A nanobody against a Pseudomonadota toxin

The nanobody covered a largely helical face of a toxin from Pseudomonadota, together with a short strand near the N-terminus of the chain. Hydrophobic side chains lay on this surface alongside polar and charged ones.

Target sequence: MPNFTFTPEALNDLTEIVKYTVAEWGKPQARTYVDGLKLVSNRLADQPSIGKNRPELARELYSFPYASHILFYTETLKGIIIVRVLHKNMDISQQF

Starting nanobody: EVQLVESGGGLVQAGGSLRLSCVASGINLNSNLMAWYRQPPGNERDWVATIILDLTMYADSVKGRFTVSRDNAKNTLYLQMNSLEPEDTATYYCWDSKNRIWGQGTLVTVSS

Computed backbone of the complex, before any changes:
């Protein structure tokens, strides 16, 4: 059964996003964000090829947009590993 | 000093239950993102469950069997593990994202 997992670095990214979201828009918006992230992550685990291959950033890296962020992940035999969750306006090349 | 200490591991038969605890000292667990990871023998550490505020996420392999929770008054993170399978055998670690620290781990062995 396909699944998704997070690296500690991705969980650190998520921590900052949730803290910012709560501060700016409150807990209900943060709940909506996390629920949507779970759904997208399950979809990517089920069908990893729908993301964009990003060999210019790292070997075997894929990306997929979600909300104001981009999920970066690698494929595994069981699904995906989410390695980073970065804001779409960041200089992405500087993050890898 | 900031420290996380896991406990509650042990030997259990398949189908059994265990509750793991992760007690924090030197930090307040309150609203931090906390996670459980596990490292099966001879394998890499793998994500199990996450809690932030009152929001939870689980790896598909444990969904419906494991429940993460926290007790802020006791500064403790819990992992309730039900319907344990031999594949759940691993050292379980808690992770605090804010301070980027791991606990020492607690061994869970599930036998058939």

Every structure here, and every gain, loss or lack of change in affinity, was a computational estimate rather than a measurement. Numbering runs sequentially along each chain and follows no antibody scheme.

At the start, the binder's framework residues Tyr37 and Trp47 lay against the strand region. CDR1 and CDR3 met the target helix bearing Leu11, Asn12 and Thr15, while CDR2 reached across to Arg31 and Val34.

In the first trial, L55F in the binder's CDR2 was expected to leave affinity about the same. Leucine had rested on target Arg31 and Val34, whereas the ring lay against Lys27, Ala30 and Arg31. One patch of packing apparently substituted for another, and Leu55 stayed.

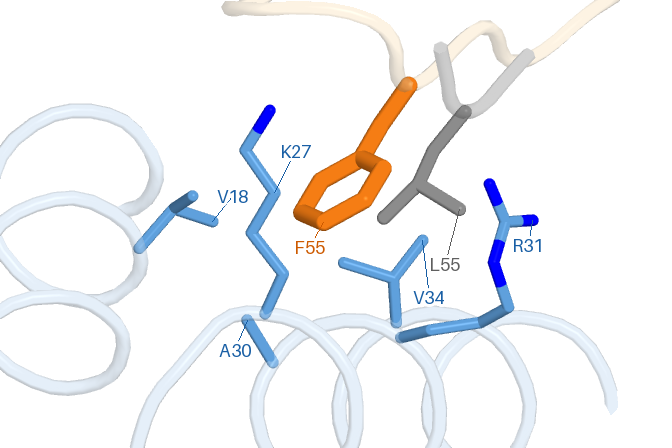
L55F, with the old side chain gray, the new one orange, and target Val18, Lys27, Ala30, Arg31 and Val34 blue. Each close-up shows one of several predicted models, with close polar atoms joined by dashes; the discussion ignores those that don't recur across predictions.

The variant carrying N30D and R100K was predicted to bind about as well as the starting design. Position 30 in CDR1 made no lasting contact either way, and in CDR3 the lysine only grazed target Asn12, where arginine had packed. The pair was set aside.

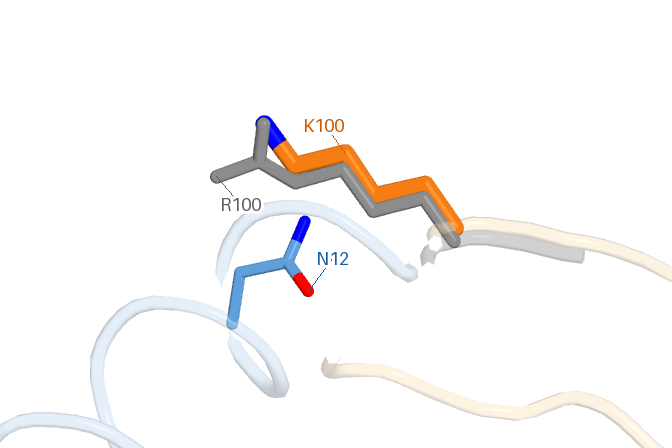
R100K beside target Asn12.

With the starting design still the baseline, K98D and R100K together raised predicted affinity. Binder Lys98 had found no steady partner, but Asp98 formed a salt bridge with target Lys19. Lys100 packed against target Asn12, to which binder Ser97 gained a hydrogen bond. Removing a positive charge near Lys19 plausibly helped, although neither replacement was tested alone. Both were carried forward.

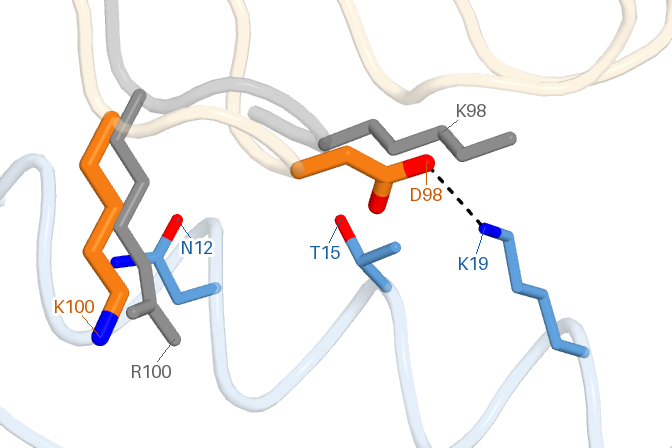
K98D and R100K with target Asn12, Thr15 and Lys19.

Once S97H was introduced into CDR3, the modelled interaction weakened greatly. Serine had hydrogen-bonded to target Asn12 and Thr15, and with histidine the binder could not be placed reliably. The ring may have been too large so close to the helix. Ser97 stayed.

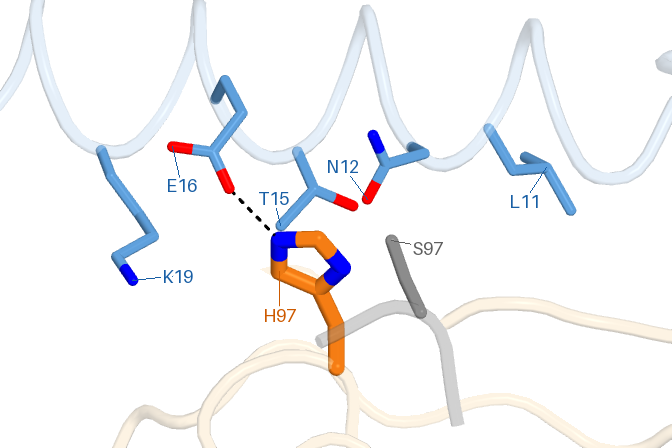
S97H with target Leu11, Asn12, Thr15, Glu16 and Lys19.

As for L33W with S97Q, the prediction was much looser binding, and both were dropped. Leu33 in CDR1 had nestled against target Leu11 and Leu14, and Ser97 had bonded to Asn12 and Thr15. The variant gave no dependable binding geometry. Both replacements added bulk, and either could have been responsible.

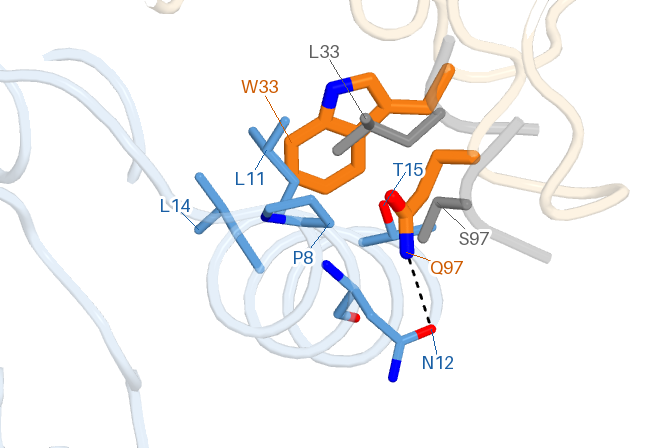
L33W and S97Q with target Pro8, Leu11, Asn12, Leu14 and Thr15.

K100D in the binder was expected to lower affinity and was not kept. The short aspartate lost the lysine's packing against target Asn12, and binder Leu33 came away from target Leu14. A longer or positively charged side chain seemed to suit this CDR3 position better.

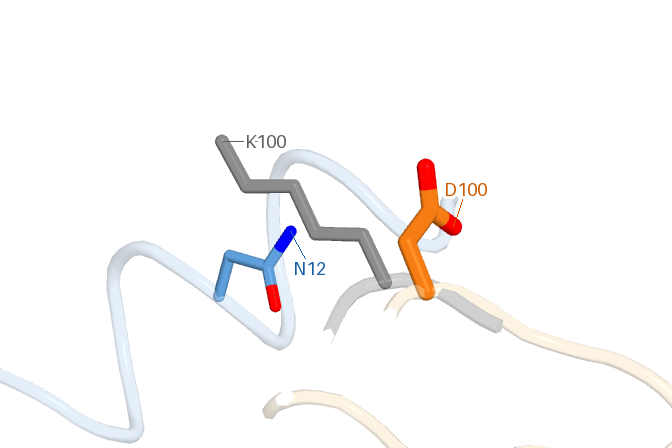
K100D near target Asn12.

The D98Q variant was predicted to bind about as well as the best design so far. The salt bridge to target Lys19 vanished, while binder Asp60 gained one to target Lys38 amid other rearrangements. The Lys19 bridge thus looked dispensable, or at least replaceable. Asp98 remained.

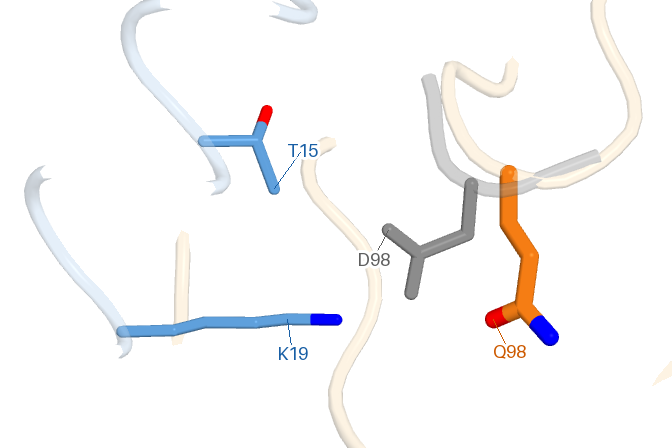
D98Q with target Thr15 and Lys19.

Against the same baseline, I52R in CDR2 sharply lowered computed affinity. Isoleucine had covered target Val18, but arginine lay against Lys19, and binder Leu55 lost target Val34. Trading hydrophobic packing for a positive charge beside a lysine was probably costly, and Ile52 was retained.

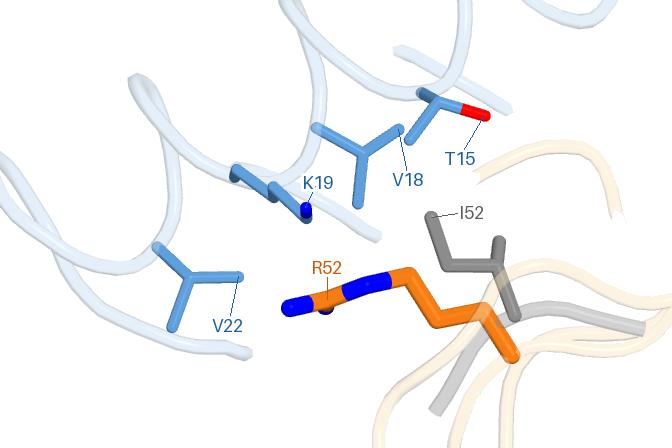
I52R with target Thr15, Val18, Lys19 and Val22.

Once M57E was made in CDR2, the predicted interaction became far weaker. Methionine had packed against target Phe6 and Lys38, and the variant had no trustworthy placement. A carboxylate might in principle pair with the lysine, but burying it by the phenylalanine would presumably cost more. Met57 stayed.

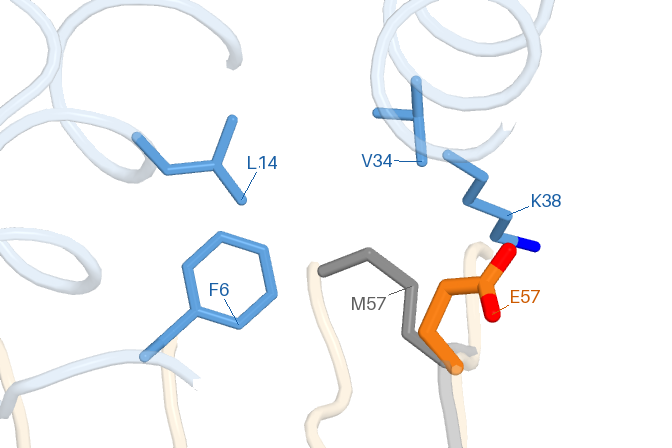
M57E laid onto the earlier design's pose, with target Phe6, Leu14, Val34 and Lys38.

For N32H in CDR1, the prediction was tighter binding, and it joined the best design so far. Asparagine had only brushed target Lys19, and histidine made no steady contact. Binder Ser97 gained packing against target Leu11, but the contacts did not really explain the improvement.

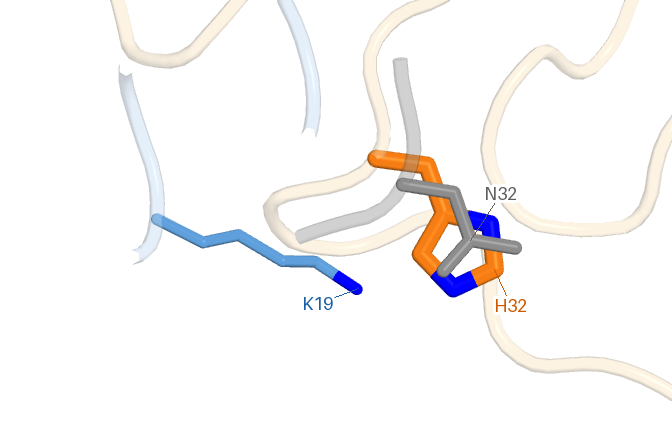
N32H near target Lys19.

D54N in the binder was expected to raise affinity further and was also kept. It gave up a salt bridge to target Arg31, which asparagine scarcely reached, while its CDR2 neighbour Leu53 gained packing against target Ala30 and Arg31. Perhaps the loop settled better without the ion pair, since exposed salt bridges often contribute little.

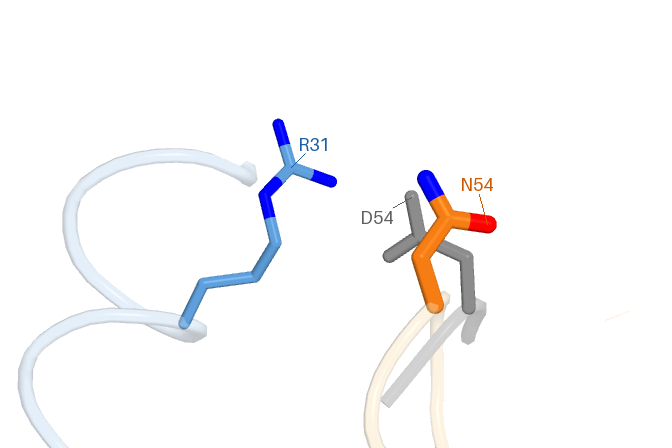
D54N beside target Arg31.

The T56V variant was predicted to bind about as well as this new best design. A hydrogen bond from the CDR2 backbone to target Lys38 gave way to a glancing contact, suggesting that it mattered little. Thr56 was left in place.

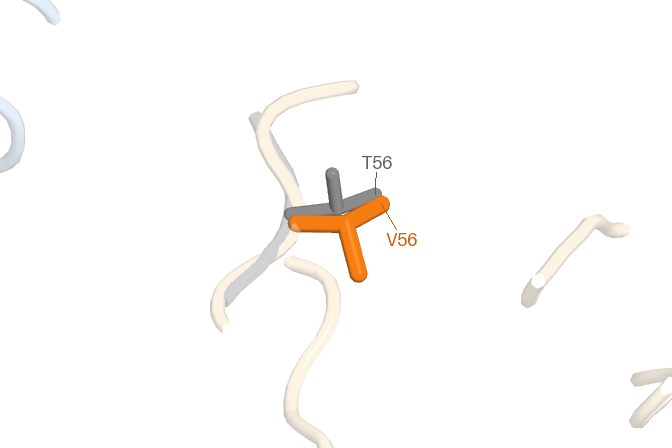
T56V, with no target residue close enough to be drawn.

Relative to the best design so far, A35F with K100R greatly lowered predicted affinity, and neither was adopted. Ala35 in CDR1 had just reached target Leu11, and Lys100 had lain against Asn12. No reliable complex emerged for the variant. Since arginine had been accommodated at 100 earlier, crowding by phenylalanine was the likelier cause, though it was not isolated.

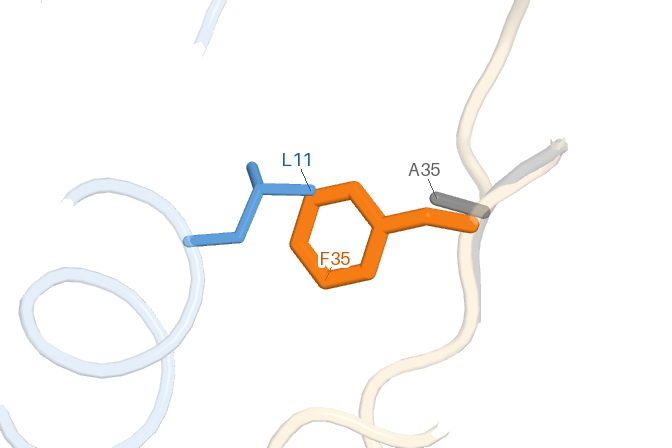
A35F laid onto the earlier design's pose, with target Leu11.

Once T50K was introduced into CDR2, the modelled interaction weakened severely. Lysine pressed against target Leu11, which threonine had hardly touched, and the binder shifted. Despite new contacts elsewhere, its Tyr37 lost both the hydrogen bond to the target's Phe6 backbone and its packing against Pro8. There seemed to be no room for a long, charged side chain, and Thr50 stayed.

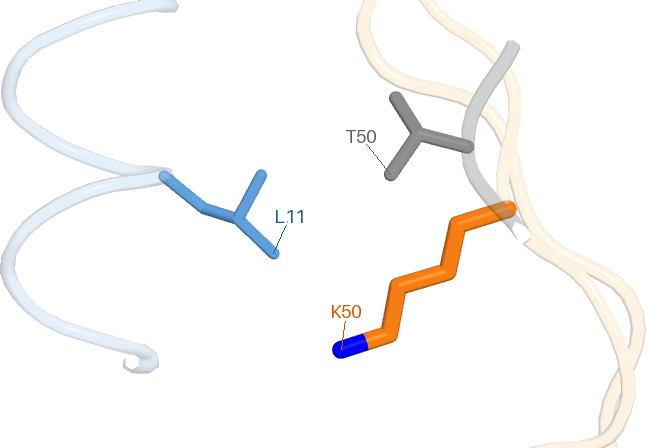
T50K beside target Leu11.

As for S97T, the prediction was far looser binding, and it was discarded. Threonine packed against target Leu11 and Asn12 but lost serine's hydrogen bonds to them and to Thr15. Binder Leu53 also lost packing, so the extra methyl group may have disturbed the fit well beyond CDR3.

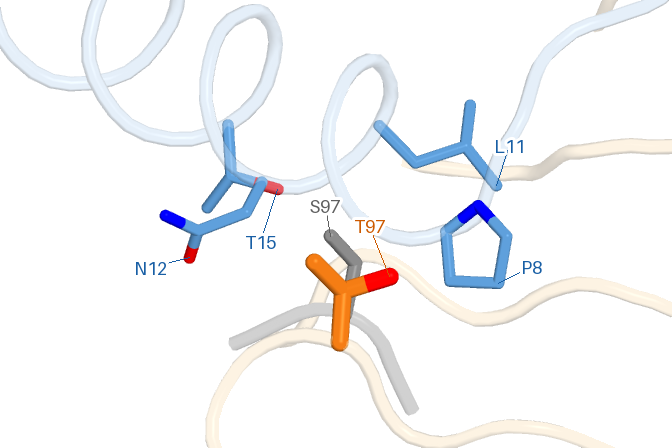
S97T with target Pro8, Leu11, Asn12 and Thr15.

S97P in the binder was expected to raise affinity and was kept. Proline packed against target Leu11 and Asn12 and preserved the backbone hydrogen bond to Asn12. Binder His32 now lay against target Val18 and Lys19, although Leu53 and Lys100 lost contacts. Serine's hydroxyl was evidently not essential, so shape better explained this position: proline may have steadied a close-fitting loop that branched threonine and bulky histidine disrupted.

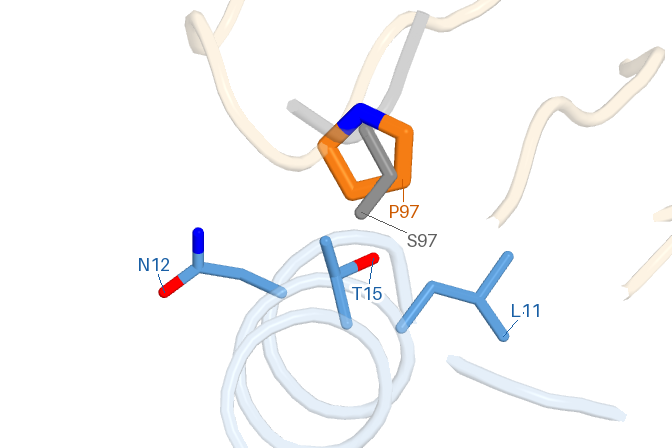
S97P with target Leu11, Asn12 and Thr15.

The best design overall therefore carried N32H, D54N, S97P, K98D and R100K. It was predicted to bind far better than the start, with a confidently modelled interface.

Final nanobody: EVQLVESGGGLVQAGGSLRLSCVASGINLNSHLMAWYRQPPGNERDWVATIILNLTMYADSVKGRFTVSRDNAKNTLYLQMNSLEPEDTATYYCWDPDNKIWGQGTLVTVSS

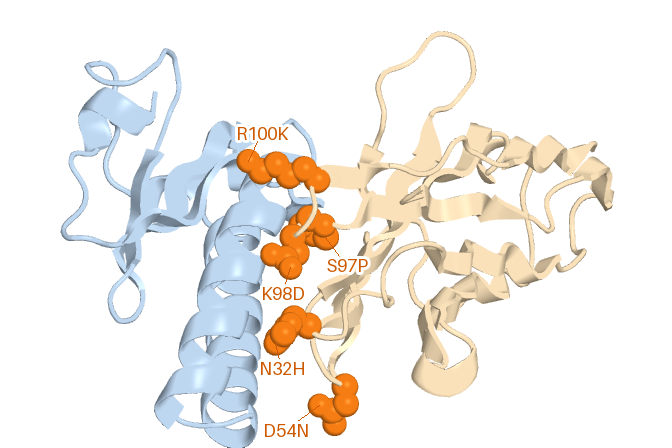
The final complex, with the target pale blue, the binder pale orange and the side chains that differ from the start as orange spheres.

For this target, the predictions favored an aromatic platform and aliphatic packing. Binder Trp47 covered target Phe4 to Phe6, while Tyr37, Trp95 and Trp102 gathered around Pro8, with Tyr37 also hydrogen-bonding to the target backbone. These aromatics were never varied. Binder Leu33 met target Leu11, Leu14 and Thr15, and the CDR2 residues Ile52, Leu53, Leu55 and Met57 covered Val18, Val22, Val34 and Phe6.

Around that core, the predictions favored proline at binder position 97, histidine at 32 and neutral asparagine at 54, with aspartate or glutamine at 98 and lysine rather than aspartate at 100. They disfavored charge in place of Ile52 or Met57, lysine at 50, bulky or branched side chains at 97 and, less certainly, large aromatics at 33 and 35. A close fit against the helices appeared to count for more than any individual salt bridge.